The target is Rap guanine nucleotide exchange factor 1 (epac-1) of Caenorhabditis elegans, represented by this sequence: CGYSVMAGKAEKILEYVLETRIDALGDDISELDVFVEDFILTHDAFMPDNTVCNFLKSYYFRTPYRATRDSITDSCTEEVRCKRRVVQFVYVWCSLLRVNFFLNPVTNSFVEELFCHVIDDRKRLGGMEDILTRIGSIR

The site is mostly helical. On the target, an acidic stretch including Glu37, Asp38 and Asp44 surrounds the hydrophobic Leu41, while a second stretch presents Leu96, Leu97, Arg98 and Leu103.

The starting design is a minibinder of 105 residues: DPELWELFKLWRKARWYLYKGQPDRALDVLEEALSIDPDYAYVWWFMGYVYRRKGRLEKAAEHFEEAVELAPDDELMLKDLARVYEELGRKEEAEKLYRRARELK

Modelled complex:
């Protein structure tokens, strides 16, 4: 899981961050590793904020297909996991950038948009309570 | 808030210099930010980050220490100082800071 991330396109790097580093972080932001910190502090140079936000929105709405012999694998659980990864990434992002995150209209408006999506999704998906709490704490 | 907006512009300028591989110019810009608000913990922290990227661990520690002094309950700033202490071989000091960071949750 090491060097292939650094050689890929910016979107692949962000996807790697979401699926490995953010997913492993859980609730303890103090365990944030240097790789994620460096990405967030420097990404604007190779992946503008609006491109990051667009990718995050696309990822948030994924309904991953699970081609397994056990087709009962809960796709709703995987759908919720994608949403959790995005909200957790945004939480880390604003925690590192502080007021600078909110002074940027692109990232600030993205938080408001994401909050609305979480509210809507809570109406139809179980397991969204921690996600709602996390996005609410950002606001 | 014109002061906060000026600090934001300087921060973005410092990030641009880091992207261009010019960390010393980034530090110059951050010194300008300190002239506007010398008690803004985030600017001290960001300078520490720049020094760490330059491999100047002692300088990084100095700036992270000021950031932690100004914001003693900031979990991420504590963690960054602890990491630099570890790299400097100051393991007991690092562990104390990691413990403080965990207790803030």
């Amino acid at each position: 899981c090491g060097y292939s991330v650094m050689a890929g396109k910016a979107e692949k790097i962000l996807e790697y961050v979401l699926e490995t580093r953010i997913d492993a972080l859980g609730d303890d932001i103090s365990e944030l590793d240097v790789f994620v910190e460096d990405f967030i502090l420097t990404h604007d140079a190779f992946m503008p904020d609006n491109t990051v936000c667009n990718f995050l929105k696309s990822y948030y709405f994924r309904t991953p297909y699970r081609a397994t012999r056990d087709s009962i694998t809960d796709s709703c659980t995987e759908e919720v996991r994608c949403k959790r990864r995005v909200v957790q990434f945004v939480y880390v992002w604003c925690s590192l950038l502080r007021v600078n995150f909110f002074l940027n209209p692109v990232t600030n408006s993205f938080v408001e948009e994401l909050f609305c999506h979480v509210i809507d999704d809570r109406k139809r998906l179980g397991g969204m309570e921690d996600i709602l709490t996390r996005i609410g704490s950002i606001r | 808030d014109p002061e906060l907006w000026e600090l934001f512009k300087l921060w973005r300028k410092a990030r641009w210099y880091l992207y261009k591989g010019q960390p010393d110019r980034a530090l110059d810009v951050l010194e300008e930010a300190l002239s506007i608000d010398p008690d803004y913990a985030y600017v001290w922290w960001f300078m520490g980050y720049v020094y760490r990227r330059k491999g100047r661990l002692e300088k990084a520690a100095e700036h992270f220490e000021e950031a932690v002094e100004l914001a003693p309950d900031d979990e991420l700033m504590l963690k960054d100082l602890a990491r630099v202490y570890e790299e400097l071989g100051r393991k007991e000091e690092a562990e104390k800071l990691y413990r403080r960071a965990r207790e803030l949750k």

It meets the target mainly through helices 1, 3 and 5. Each round makes one change to the reference, the best design so far, and is judged against it. Every structure here, and every gain, loss or lack of effect, is a computational estimate rather than a measurement.

## Round 1: Lys79Leu

Lys79Leu leaves predicted binding about the same. In binder helix 5, the lysine hydrogen bonds to the backbone of target Ser30 and Glu31, whereas leucine only rests against Ser30. New packing elsewhere, including binder Leu76 against target Leu96, may offset the lost bonds. The starting design remains the reference.

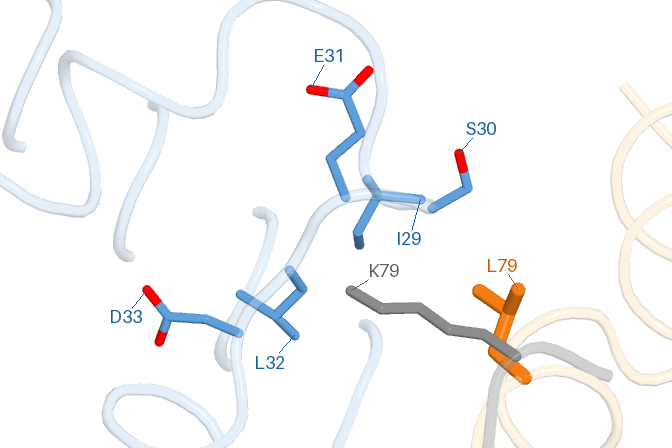
Lys79Leu beside target residues Ile29 to Asp33, with the old side chain gray, the new one orange and the target's residues blue. Throughout, dashed lines are the polar contacts of just the one model drawn; the text follows the consensus of the predictions, so the two can differ.

## Round 2: Trp11Phe

With Trp11Phe, predicted binding is much weaker. The tryptophan in binder helix 1 lies against target Leu97 and Asn100, and with phenylalanine the binder can no longer be placed reliably. An aromatic ring alone seems insufficient, perhaps because the larger indole is needed to cover this patch. Trp11 stays.

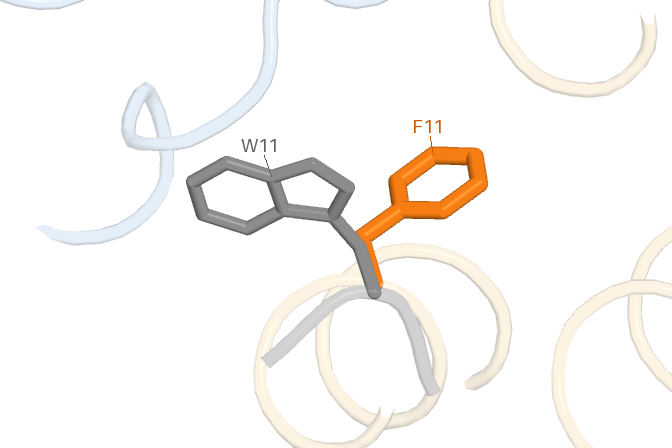
Trp11Phe, with the old binder laid onto the new pose and no target residue near enough to draw.

## Round 3: Met77Tyr

Met77Tyr makes the modelled interaction much stronger. Both side chains, in binder helix 5, only graze target Arg98, so direct contacts do not explain the gain. Neighboring binder Leu76 now reaches target Leu96, and tyrosine may help to seat the helix, although that contact also appears in round 1 without a net benefit. This variant becomes the reference.

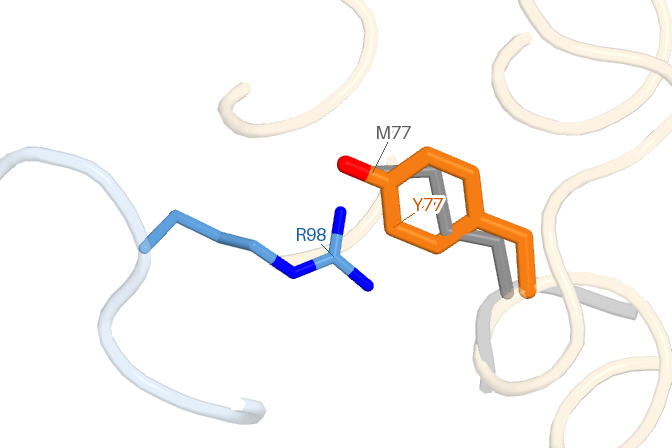
Met77Tyr, shown with target Arg98.

## Round 4: Tyr49Trp

Tyr49Trp is predicted to be harmless, but no real help. Either ring, in binder helix 3, lies against target Asp38 and Leu41, while the hydrogen bond moves from Asp38 to Glu37. Binder Arg53 gains a salt bridge to target Asp38 as binder Arg52 loses one to Glu37, which suggests an even trade. The reference keeps Tyr49.

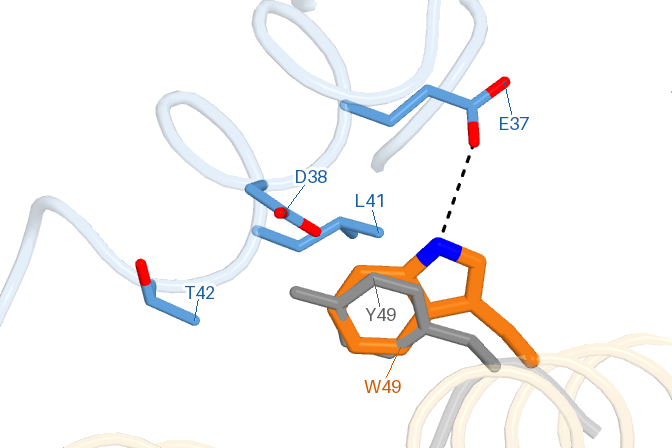
Tyr49Trp among target Glu37, Asp38, Leu41 and Thr42.

## Round 5: Tyr19Gly

Computed binding goes up sharply with Tyr19Gly. The tyrosine in binder helix 1 sits against target Ala45 and Phe46, while glycine hardly reaches the target. Its neighbors gain contacts: binder Arg15 hydrogen bonds to target His43, Leu18 meets target Thr42, and Lys20 bonds to the backbone of target Ala45, though Arg12 loses its salt bridge to target Asp44. Removing the bulky ring plausibly lets the helix settle closer. Gly19 joins Tyr77 in the reference.

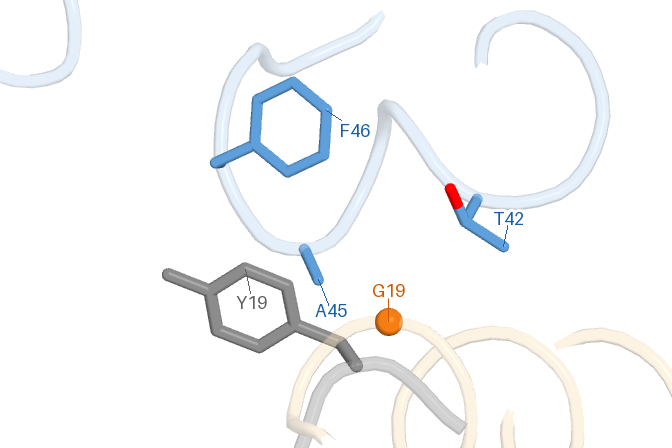
Tyr19Gly opposite target Thr42, Ala45 and Phe46.

## Round 6: Arg15Glu

Arg15Glu is predicted to destabilize the complex severely. From binder helix 1, arginine lies along target Leu41 and hydrogen bonds to His43 and the backbone of Ile40 and Leu41. The glutamate variant has no dependable bound arrangement. Glutamate cannot donate those bonds, and its charge is probably unwelcome near target Asp44. Arg15 is retained.

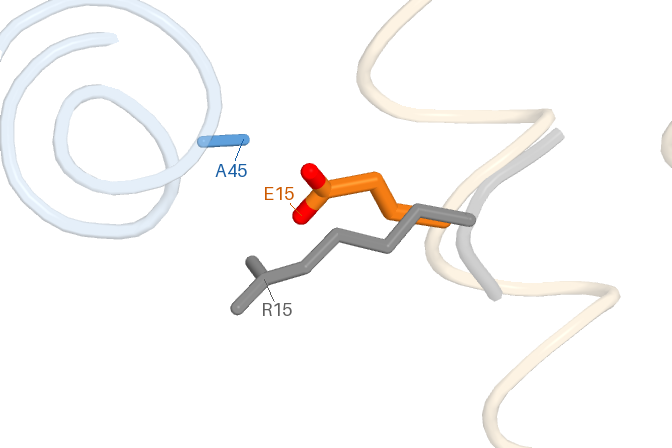
Arg15Glu and target Ala45, with the old binder superimposed on the new pose.

## Round 7: Tyr40Leu

Predicted binding is weaker with Tyr40Leu. The tyrosine, in a binder loop, only brushes target Val99 and Asn100, and leucine makes no lasting contact. Despite some gains elsewhere, binder Leu4, Trp11 and Arg15 lose contacts with target Val99, Leu97 and His43, respectively. Tyr40 may therefore help to position helix 1, and it stays.

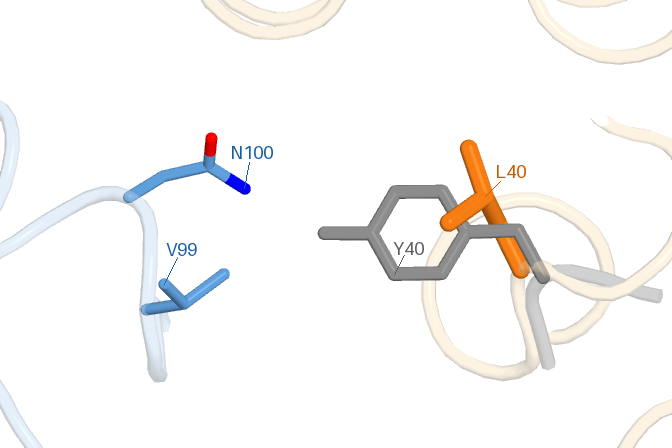
Tyr40Leu near target Val99 and Asn100.

## Round 8: Asp80Met

Computed binding holds steady with Asp80Met. The aspartate in binder helix 5 sits near target Glu37, another negative charge. Methionine removes that pairing and touches target Glu31, but binder Tyr49 and Lys79 lose packing against target Asp38 and Ser30, respectively. The effects may cancel, and the change is not kept.

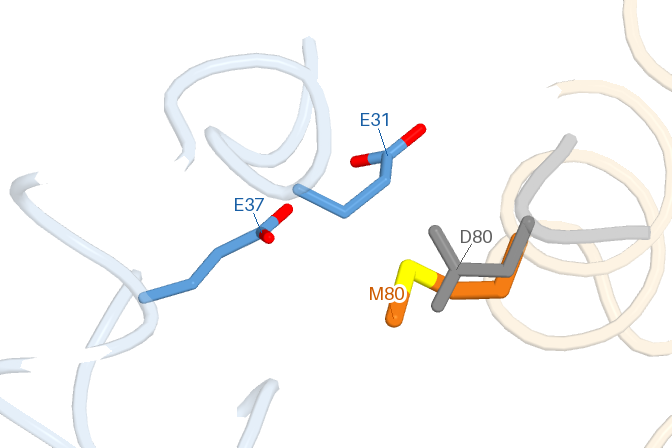
Asp80Met with target Glu31 and Glu37.

## Round 9: Asp80Asn

Asp80Asn has little effect on the modelled interaction. Asparagine is about the size of aspartate and uncharged, but it makes only glancing contact with target Glu37. Together with round 8, this suggests that removing the repulsion is not enough by itself. The reference is unchanged.

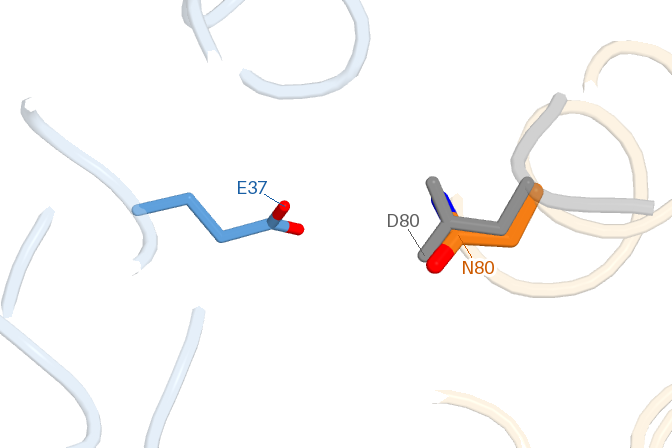
Asp80Asn next to target Glu37.

## Round 10: Trp45Leu

Trp45Leu is predicted to be very harmful. The tryptophan in binder helix 3 presses on target Leu41, and without it no trustworthy binding mode emerges. Leucine is also hydrophobic, but probably too small to replace the broad indole in this central part of the interface. Trp45 stays.

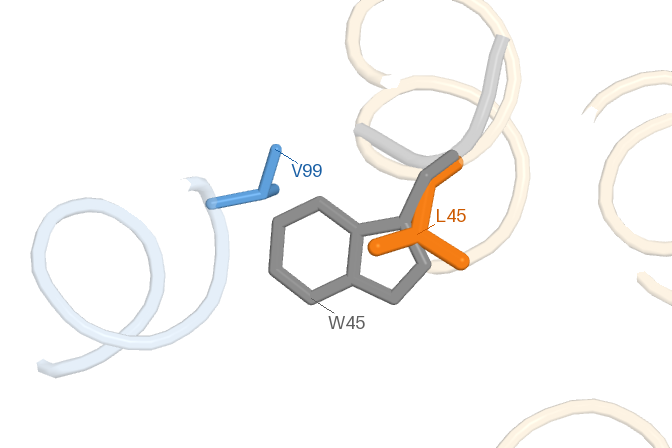
Trp45Leu and target Val99, with the old binder overlaid on the new pose.

## Round 11: Asp80Phe

Asp80Phe is predicted to stabilize the complex slightly. Phenylalanine removes the like charge beside target Glu37 and packs against that residue. Methionine and asparagine also remove the charge but do not pack there, so the small gain may come from the ring meeting the glutamate's carbon chain. Phe80 enters the reference.

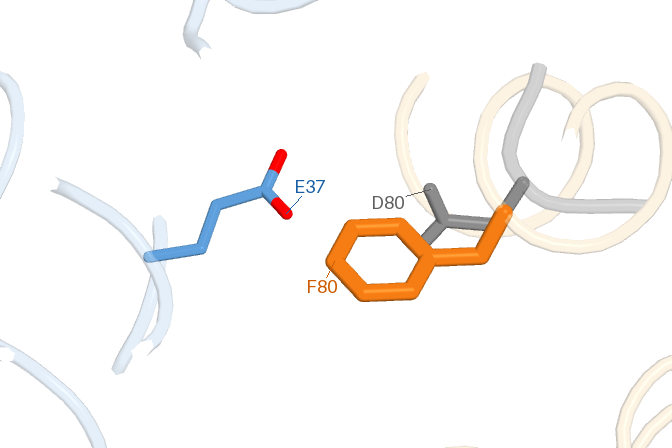
Asp80Phe alongside target Glu37.

## Round 12: Asp74Gln

Predicted binding is essentially unchanged by Asp74Gln. In this binder loop, a salt bridge to target Arg98 gives way to a hydrogen bond and packing with the same residue. A neutral polar partner seems adequate, although new salt bridges from binder Arg12 to target Asp44 and Asp49 may also compensate. The reference keeps Asp74.

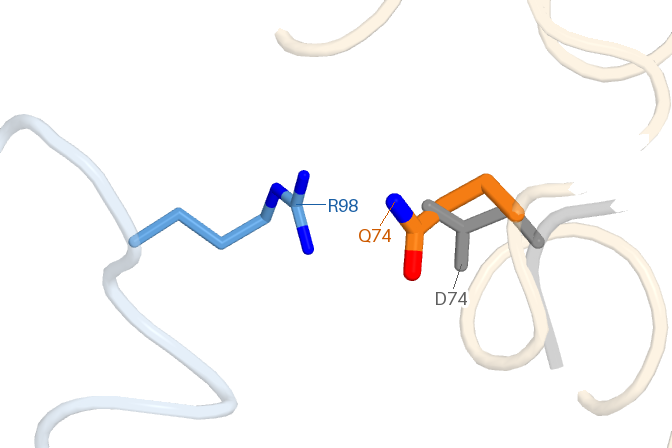
Asp74Gln beside target Arg98.

## Round 13: Arg83Tyr

Arg83Tyr is predicted to be neutral. The arginine in binder helix 5 touches target Val34 and forms a salt bridge with Glu37. Tyrosine keeps the Val34 contact, lies against Glu37, and hydrogen bonds to both Glu37 and the backbone of target Leu32. These contacts apparently make up for the lost charge, but the change is not carried forward.

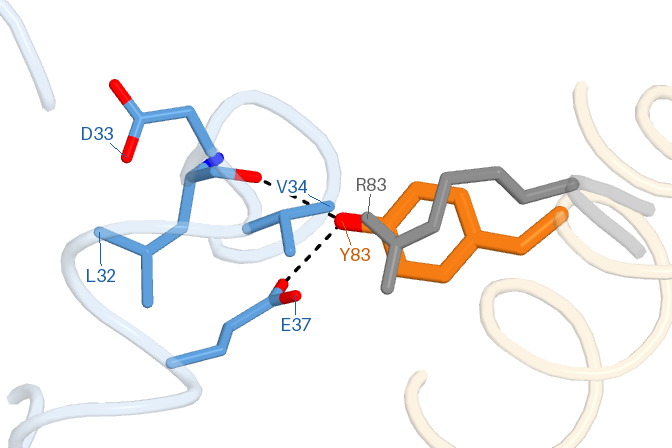
Arg83Tyr with target Leu32, Asp33, Val34 and Glu37.

## Round 14: Arg15Tyr

With Arg15Tyr, computed binding stays about level. Tyrosine gives up the salt bridge that arginine makes to target Asp44 in the current reference, along with the bond to the Leu41 backbone. It still packs against both residues and hydrogen bonds to target His43 and the Ile40 backbone, while binder Arg12 takes up salt bridges to target Asp44 and Asp49. Set beside round 6, this suggests that reach and hydrogen bond donation matter more here than positive charge. Arg15 remains.

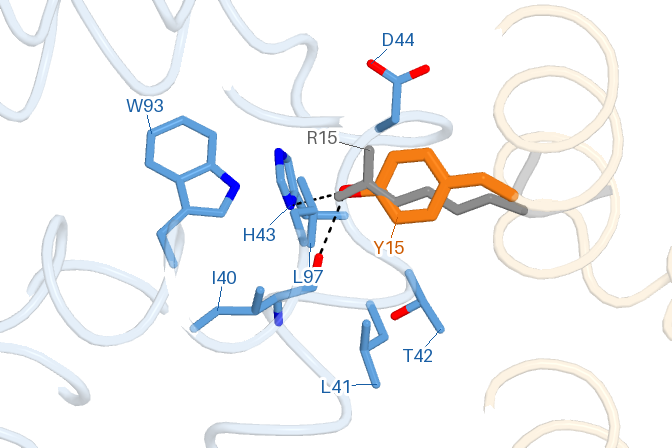
Arg15Tyr amid target Ile40 to Asp44, Trp93 and Leu97.

## The resulting design

The best design overall is the round 11 variant, Tyr19Gly/Met77Tyr/Asp80Phe, whose predicted binding is much stronger than that of the start. Its sequence is: DPELWELFKLWRKARWYLGKGQPDRALDVLEEALSIDPDYAYVWWFMGYVYRRKGRLEKAAEHFEEAVELAPDDELYLKFLARVYEELGRKEEAEKLYRRARELK

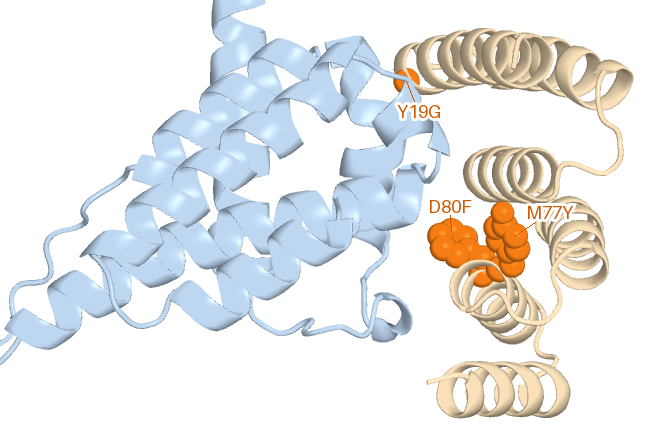
The whole complex, with the target pale blue, the binder pale orange and the side chains that differ from the start as orange spheres.

## What the target wants

The predictions favor large aromatic side chains over the target's hydrophobic residues, above all binder Trp11 against target Leu97 and Trp45 against target Leu41. Binder Leu4, Phe8, Tyr42 and Leu76 extend this surface, though none is varied here. Position 15 does well with a long hydrogen bond donor, arginine or tyrosine, directed at target His43 and the Ile40 backbone.

Around this core, the models prefer glycine to tyrosine at binder position 19, and they favor tyrosine at 40 and 77 even though neither makes much direct contact. Phenylalanine at 80 has a slight edge opposite target Glu37. Binder positions 49, 74, 79 and 83 each tolerate the one alternative tried. The predictions argue against shrinking Trp11 or Trp45, replacing Tyr40 with leucine, and placing a negative charge at position 15.